The target was the MmcQ/YjbR family DNA-binding protein.

Target sequence: MPPRALSRVRKLCLALPEAHEVEAWGEPTFRVRNKLFAMYADANNHHGGGRPAVWCKAAPVNQELLVRAAPERYFVPPYVGPSGWVGVYVDGSADWSELEDLLRDGYLLAAPPKLRALLDAPVSPGRKTRPLSRARKTR

Starting nanobody, numbered sequentially along the chain: QLQLVESGGGLVQAGGSMRLSCAASGSLSGYVVGWHRQAPGKQRELVAAILRHDTAYWDSVKGRFTISRDNTKNTVYLQMNSLKVEDTAVYYCARRLRGLSGFGYWGQGTQVTVSS

Predicted starting complex, target first:
Amino acid sequence: MPPRALSRVRKLCLALPEAHEVEAWGEPTFRVRNKLFAMYADANNHHGGGRPAVWCKAAPVNQELLVRAAPERYFVPPYVGPSGWVGVYVDGSADWSELEDLLRDGYLLAAPPKLRALLDAPVSPGRKTRPLSRARKTR
Amino acid sequence: QLQLVESGGGLVQAGGSMRLSCAASGSLSGYVVGWHRQAPGKQRELVAAILRHDTAYWDSVKGRFTISRDNTKNTVYLQMNSLKVEDTAVYYCARRLRGLSGFGYWGQGTQVTVSS
């Protein structure tokens, strides 16, 4: 069975329009139109410091804000850190509501304008959610 | 369009305290809100930010400034203590746009002047 944290990350990422999972570098990665916006790094990842984490695409100012605000929960991941990505530990202290926001922001940075517009459309309280379009599975 | 209005600035002696308010015409809940300042002849700089559950401070203000939010009033506050002459600036409140690298909505600014 996948770790509970990975299952939660999958659910959050794959709810986004046309998001899909691709294994790369031995890790689950999450993409839109093949653009990477998140990666799950399990506890045995050589670059993750022994704790399970999600590496999220982010704006550099958000990386700086999060790491300054809560260095116990956020870090600068290797390789993609210089591009503004932020690592988020998911070893039981995670704020899943905040992680959902981060994953959404990362998706918006990676997604083409048309898909960004779908996500930015207002959802009125009490309305049914629009059915997500079936993600086109691409590998 | 979201509007942000800063208030609470003015003249204060060094060592004093002041609280700035940033009132929004719409919700700030779930958004990153930052206080920026621009001293004469300098670039605008971010000094404090409030996120969903966390706050961040830059070194020049850490330990002296506290950012807070009241979502029921759509207002963000900056409590400034132990003020220094170097804190003299126009202070701007700003809210981020989701999915972009910068702040998209800005207030008009409020002047803070710290006299020695």

All structures and binding outcomes described here were computed, and none was measured.

## Mutant 1

With Leu51Ile + Arg52Asn + Gly99Ser, the complex was predicted to form far less readily than with the starting design. In the binder's CDR2 loop, Leu51 had rested against target Leu65 and Leu66, while Arg52 lay along target Glu98 and formed a salt bridge with Asp101. Gly99, in CDR3, had only grazed the target. Branching closer to the backbone at 51 or losing the charge at 52 may have hurt, but no reliable binding geometry emerged to show how. The starting design was retained.

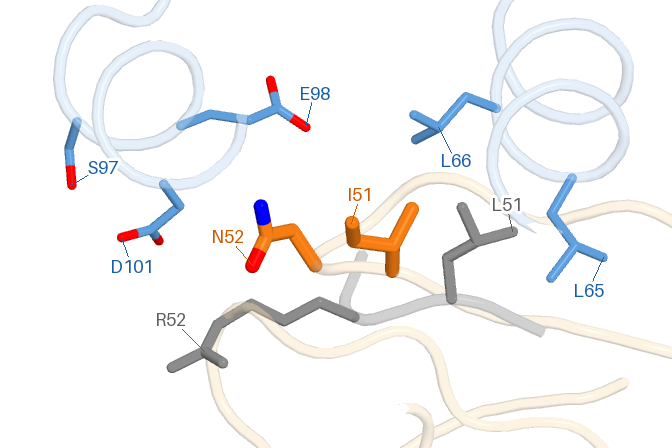
Leu51Ile + Arg52Asn, with old side chains gray, new ones orange, and target Leu65, Leu66, Glu98 and Asp101 blue. Dashes in these pictures mark polar contacts in a single prediction; the text follows the consensus of the predictions, so the two can differ.

## Mutant 2

The computed verdict on Arg52Gly + His53Gly + Gly99Leu was much poorer binding than at the start. The glycines removed the binder's salt bridge to target Asp101 and its hydrogen-bonding histidine beside target Asp95, and probably loosened CDR2. Leucine added bulk where Gly99 had brushed target Asp105, Leu108 and Leu109. The mutant could not be placed with confidence, and the three effects could not be separated.

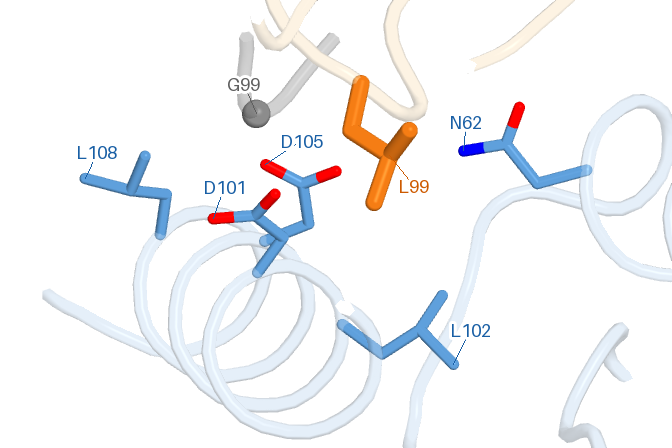
Gly99Leu, overlaid on the earlier pose, near target Asn62, Asp105 and Leu108.

## Mutant 3

With Arg96Ser + Leu100Tyr, the binder was expected to bind more avidly, and this became the best design so far. Both original CDR3 residues had made only glancing contacts, and Ser96 made no lasting one. Tyr100, however, settled against target Leu66, Glu98, Asp101 and Leu102, with a hydrogen bond to Glu98 and backbone hydrogen bonds to Asn62 and Asp105. An aromatic ring tipped with a hydroxyl plausibly suited this partly nonpolar, partly acidic patch, although neither mutation was tested alone.

Nearby, binder Ser101 gained a backbone hydrogen bond to target Asp105, and binder Arg98 exchanged its salt bridge with target Asp101 for one with Asp120.

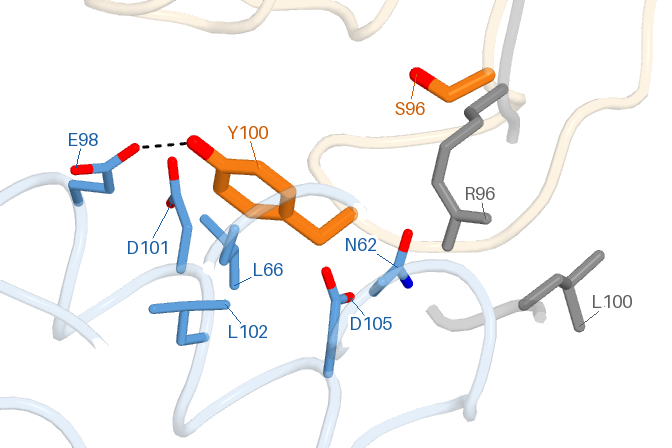
Arg96Ser + Leu100Tyr near target Asn62, Leu66, Glu98 and Asp105, with the old binder overlaid on the new pose.

## Mutant 4

According to the prediction, Leu51Val + Tyr100Pro + Ser101Ala made the binder far worse at holding the target than mutant 3, leaving no dependable pose. Valine shortened the side chain that had reached target Leu65 and Leu66. Proline removed the tyrosine ring and, being rigid and lacking an amide hydrogen, may have disturbed the backbone hydrogen bonds linking this stretch of CDR3 to target Asn62 and Asp105.

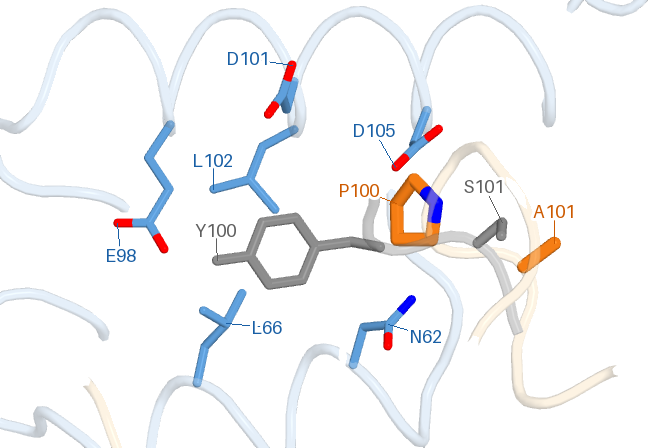
Tyr100Pro + Ser101Ala, overlaid on the earlier pose, near target Asn62, Glu98 and Asp105.

## Mutant 5

After His53Tyr + Ala56Leu, the complex was expected to form less readily than that of mutant 3. Binder Tyr53 kept the hydrogen bond to target Asp95, and binder Leu56 added target Leu65 to the alanine's contacts with Arg68 and Ala69. The losses lay elsewhere: binder Asp59 gave up its salt bridge to target Arg68, and binder Arg52 left target Ser97. The larger side chains may thus have been accommodated at their neighbours' expense.

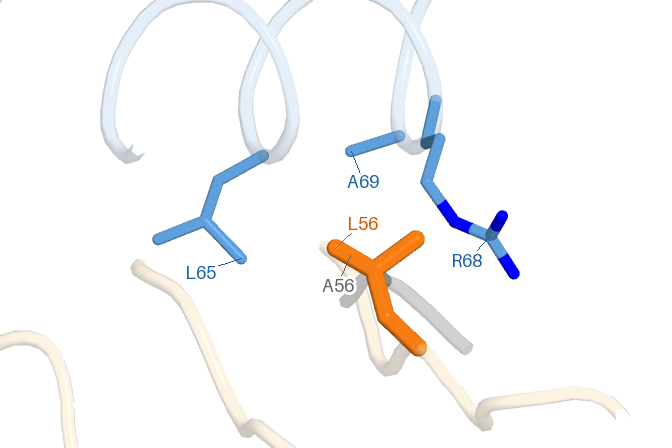
Ala56Leu beside target Leu65, Arg68 and Ala69.

## Mutant 6

For Arg52Asn + Ala56Gly, the modelled result was much poorer binding than for mutant 3. No trustworthy arrangement of the two chains was found. Short, neutral asparagine could not reproduce the arginine's salt bridge to target Asp101, and glycine lacked the methyl group that had sat against target Arg68 and Ala69. Weakening both sites together may have left CDR2 too little support.

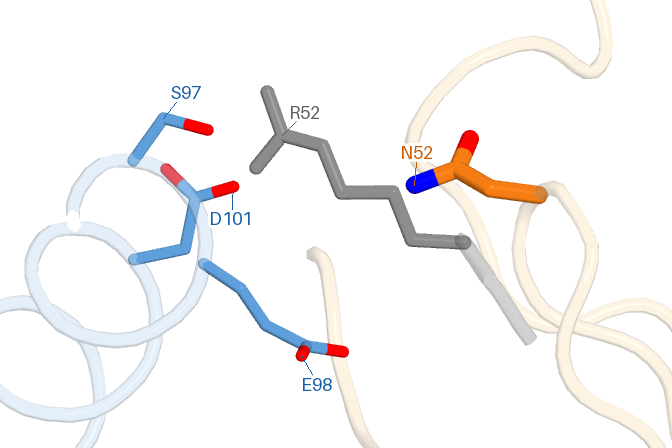
Arg52Asn, overlaid on the earlier pose, near target Ser97, Glu98 and Asp101.

## Mutant 7

Carrying Arg52Asp + Trp58Asp, the binder was predicted to bind less avidly than mutant 3. Its Trp58 had hydrogen-bonded to target Glu64 and covered a helical surface formed by Glu64, Leu65 and Arg68. The mutant adopted a different pose, in which Asp58 merely grazed target Val61 and Asp52 had no consistent partner. Loss of the broad indole ring and repulsion from the target's acidic residues were both plausible causes.

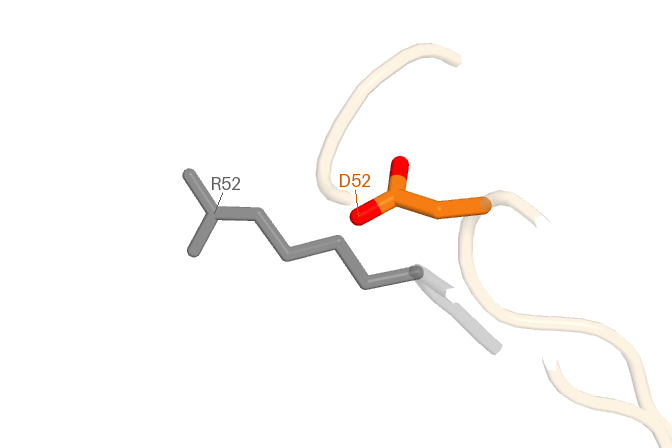
Arg52Asp, with the old binder overlaid on the new pose and no target residue near enough to draw.

## Mutant 8

In the model, Ala56Phe + Trp58Lys left the binder much less able to hold the target than mutant 3, and its position became uncertain. Both original residues had leaned on the target helix around Arg68. Phenylalanine may have crowded the space that alanine occupied, while lysine replaced a flat aromatic surface with a flexible chain bearing the same charge as target Arg68.

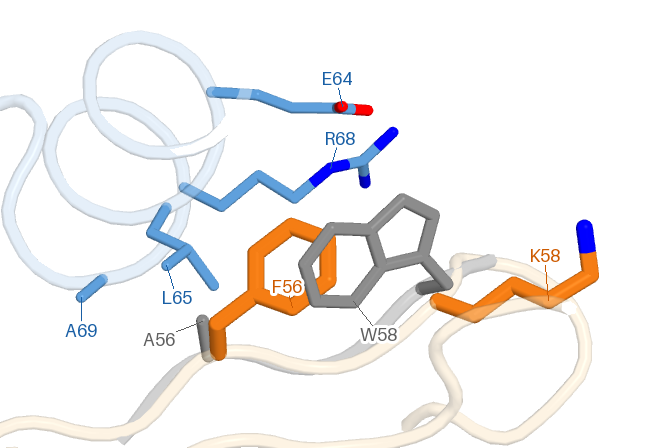
Ala56Phe + Trp58Lys, overlaid on the earlier pose, near target Glu64, Leu65, Arg68 and Ala69.

## Mutant 9

When the binder underwent His53Asp + Trp58Asp, its complex was predicted to form less readily than that of mutant 3. The pose changed, position 53 lost its hydrogen bond to target Asp95, and binder Asp58 only brushed target Val61. A carboxylate was probably a poor neighbour for Asp95. The resemblance to mutant 7 also suggested that the tryptophan helped orient the binder.

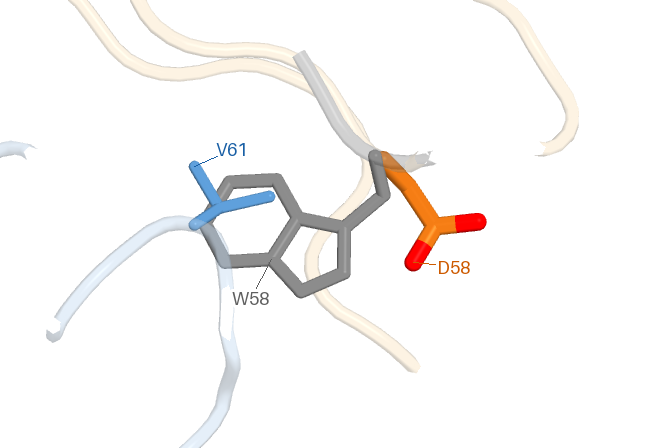
Trp58Asp near target Val61, with the old binder overlaid on the new pose.

## Mutant 10

The prediction for Arg52Asn + His53Asp came down to far poorer binding than for mutant 3, with no well-defined complex. These adjacent binder residues had faced an acidic stretch of the target comprising Asp95, Glu98 and Asp101. Removing a positive charge and adding a negative one probably turned local attraction into repulsion.

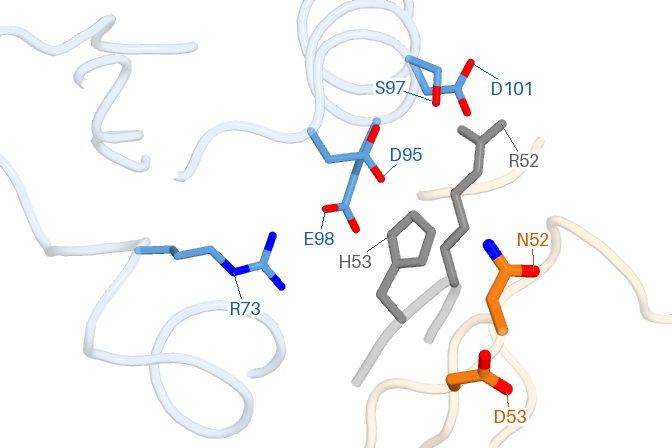
Arg52Asn + His53Asp, overlaid on the earlier pose, near target Asp95, Glu98 and Asp101.

## Mutant 11

With Arg52Gly + Tyr100Arg, the binder was predicted to bind more avidly, replacing mutant 3 as the best design so far. The contacts did not readily explain this. Position 52 lost its salt bridge, binder His53 left target Asp95, and the tyrosine's network gave way to faint contacts with target Ala59 and Leu109.

The pose shifted, however, bringing binder Val32 and Ala56 against target Leu65, and binder Asp54 against target Leu66. Better coverage of these leucines may have offset the losses.

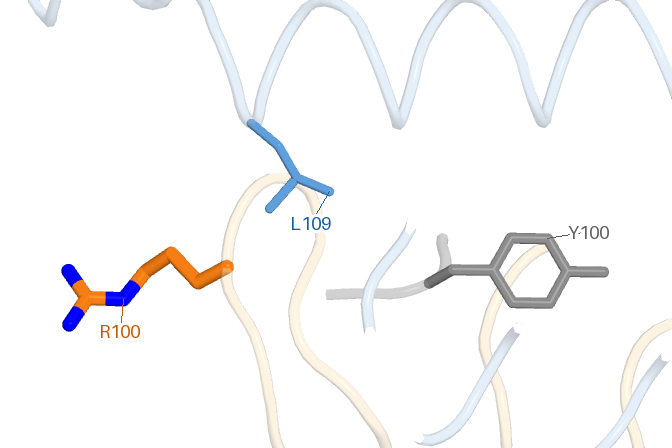
Tyr100Arg near target Leu109, with the old binder overlaid on the new pose.

## Mutant 12

By the computed estimate, Val32Asp + Asp54Pro + Ser101Arg made the binder far worse at holding the target than mutant 11. No convincing pose remained. In CDR1, aspartate put a charge where valine had met the nonpolar target Leu65. Proline removed a salt bridge to target Arg73 and constrained CDR2, while arginine added bulk near target Ala59, Pro60 and Leu109. Any of these could have contributed.

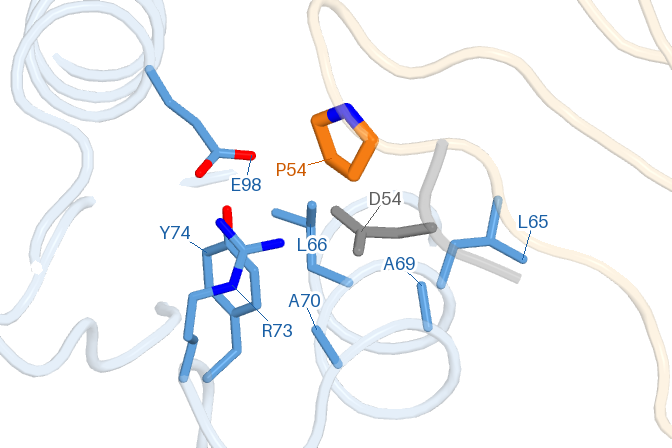
Asp54Pro near target Leu66, Ala69, Arg73 and Glu98.

## Mutant 13

Following Tyr57Asp + Trp58Leu + Arg98Gly, the complex was expected to form far less readily than that of mutant 11, and its geometry was unresolved. Binder Tyr57 had made a backbone hydrogen bond to target Arg68, and binder Trp58 had hydrogen-bonded to target Glu64, which a leucine side chain cannot do. Glycine at 98 removed a salt bridge to target Asp105. The mutations probably weakened attachment to two helices at once.

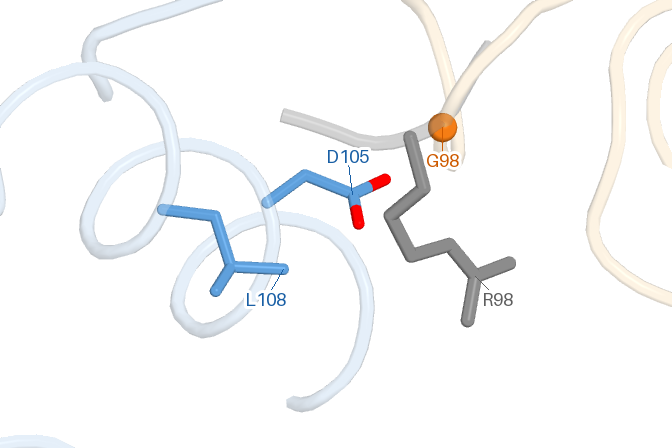
Arg98Gly, overlaid on the earlier pose, near target Asp105 and Leu108.

## Mutant 14

The modelled outcome of Arg98Ile + Gly99Val was much poorer binding than for mutant 11, without a credible placement on the target. Isoleucine could not pair with target Asp105 as arginine had. Valine added a branched side chain where glycine had skimmed target Asp105, Leu108 and Leu109. Serine and leucine at 99 had also accompanied large declines, hinting that CDR3 needed glycine's smallness or flexibility, though other mutations were always present.

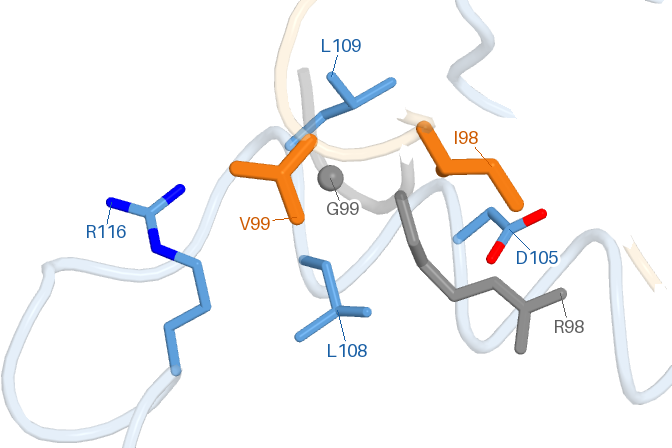
Arg98Ile + Gly99Val, overlaid on the earlier pose, near target Asp105, Leu108, Leu109 and Arg116.

## Mutant 15

Bearing Arg100Lys + Ser101Gly, the binder was expected to bind less avidly than mutant 11. Both positions touched the target only lightly, around Leu109, before and after, so the cause may have been indirect. The backbone hydrogen bond between binder Tyr57 and target Arg68 disappeared, and binder Arg98 approached the similarly charged target Arg104. A new hydrogen bond from binder Asp54 to target Tyr74 apparently did not compensate.

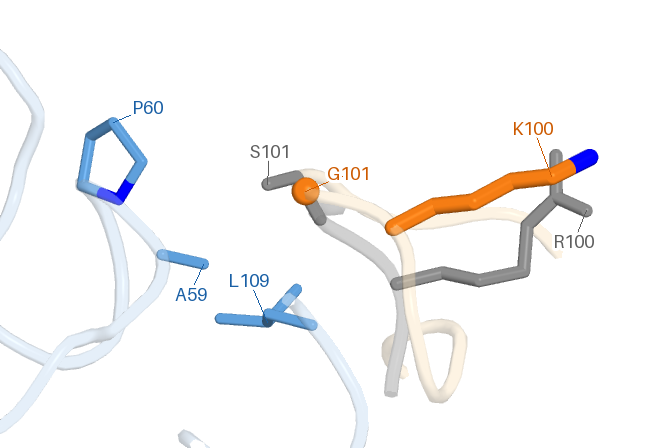
Arg100Lys + Ser101Gly near target Ala59, Pro60 and Leu109.

## Mutant 16

According to the prediction, Gly30Asn + Gly52Arg + Asp54Val made the binder far better at holding the target than mutant 11, and it became the best design so far. In a shifted pose, the restored Arg52 formed salt bridges with target Glu98, Asp101 and Asp105. Binder Asp54 had paired with target Arg73 but sat close to the negative Glu98; valine instead nestled against target Leu65, Leu66 and Glu98. Binder Asn30 only grazed target Asp105.

Binder Val32 also gained contacts with target Val61 and Asn62, whereas the hydrogen bonds of binder Tyr57 and Trp58 were lost. Better charge matching and nonpolar contact probably outweighed those losses, though no single mutation could be credited.

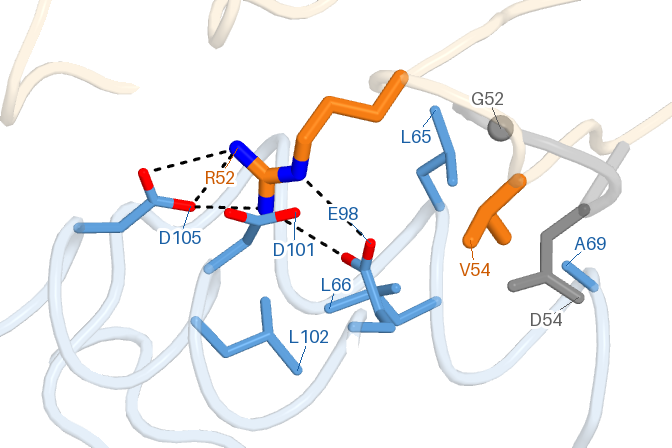
Gly52Arg + Asp54Val near target Leu65, Leu66, Glu98, Asp101 and Asp105.

## Mutant 17

With Val32Trp + His53Arg + Gly102Ala, the complex was predicted to form less readily than that of mutant 16. Binder Trp32 hydrogen-bonded to target Asn62 and met both Leu65 and Leu66, but the pose shifted. Binder Leu51 left target Leu65, and binder Arg52 lost its salt bridge to target Asp105. Despite its complementary charge, Arg53 kept neither of the histidine's contacts with target Asp95 and Glu98. Position 102 still only brushed target Val61. The larger side chains may have displaced CDR2.

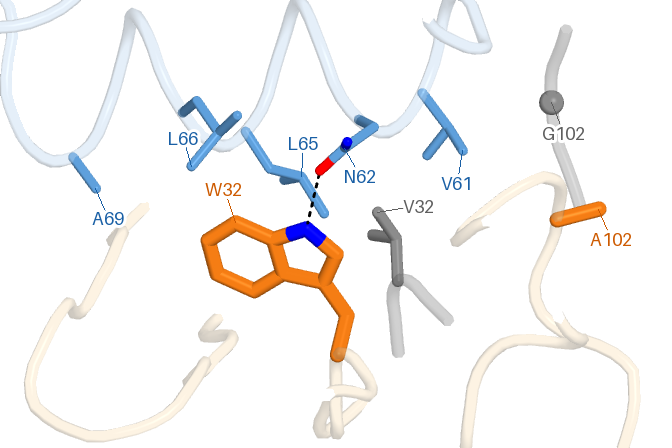
Val32Trp + Gly102Ala near target Val61, Asn62, Leu65 and Leu66.

## What the predictions favored

Mutant 16 was the best design overall, with a confidently modelled interface and far better predicted binding than the starting nanobody. It differed from the start by Gly30Asn + Asp54Val + Arg96Ser + Leu100Arg.

Final sequence: QLQLVESGGGLVQAGGSMRLSCAASGSLSNYVVGWHRQAPGKQRELVAAILRHVTAYWDSVKGRFTISRDNTKNTVYLQMNSLKVEDTAVYYCARSLRGRSGFGYWGQGTQVTVSS

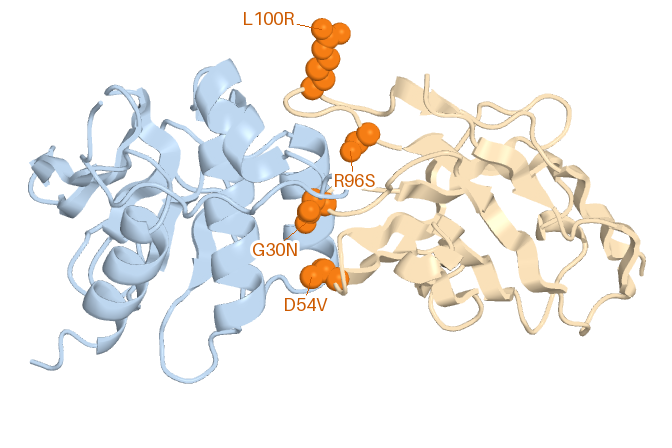
The final complex, with the target pale blue, the binder pale orange and side chains that differ from the start as orange spheres.

The predictions favored a binder that covered the target's helical surface around Leu65 and Leu66 with modest nonpolar side chains: Val32, Ala49, Leu51, Val54 and Ala56. Beside them, binder Trp58 laid an aromatic ring against target Glu64 and Arg68. The target's acidic patch was best met by arginine at binder position 52, reaching Glu98, Asp101 and Asp105, and histidine at 53, hydrogen-bonding to Asp95, although one improved pose managed without either contact. CDR3 completed the interface, with binder Arg98 on target Leu109 and Asp120, binder Ser101 on target Pro60, and binder Phe103 on target Val61.

The disfavored combinations put aspartate at binder positions 32, 52, 53 or 58, added bulk at 32, 53, 56 or 99, introduced proline into the contacting loops, or removed Trp58 or Arg98. Because mutations always came in groups and the pose could move, these preferences were inferences about residues acting together.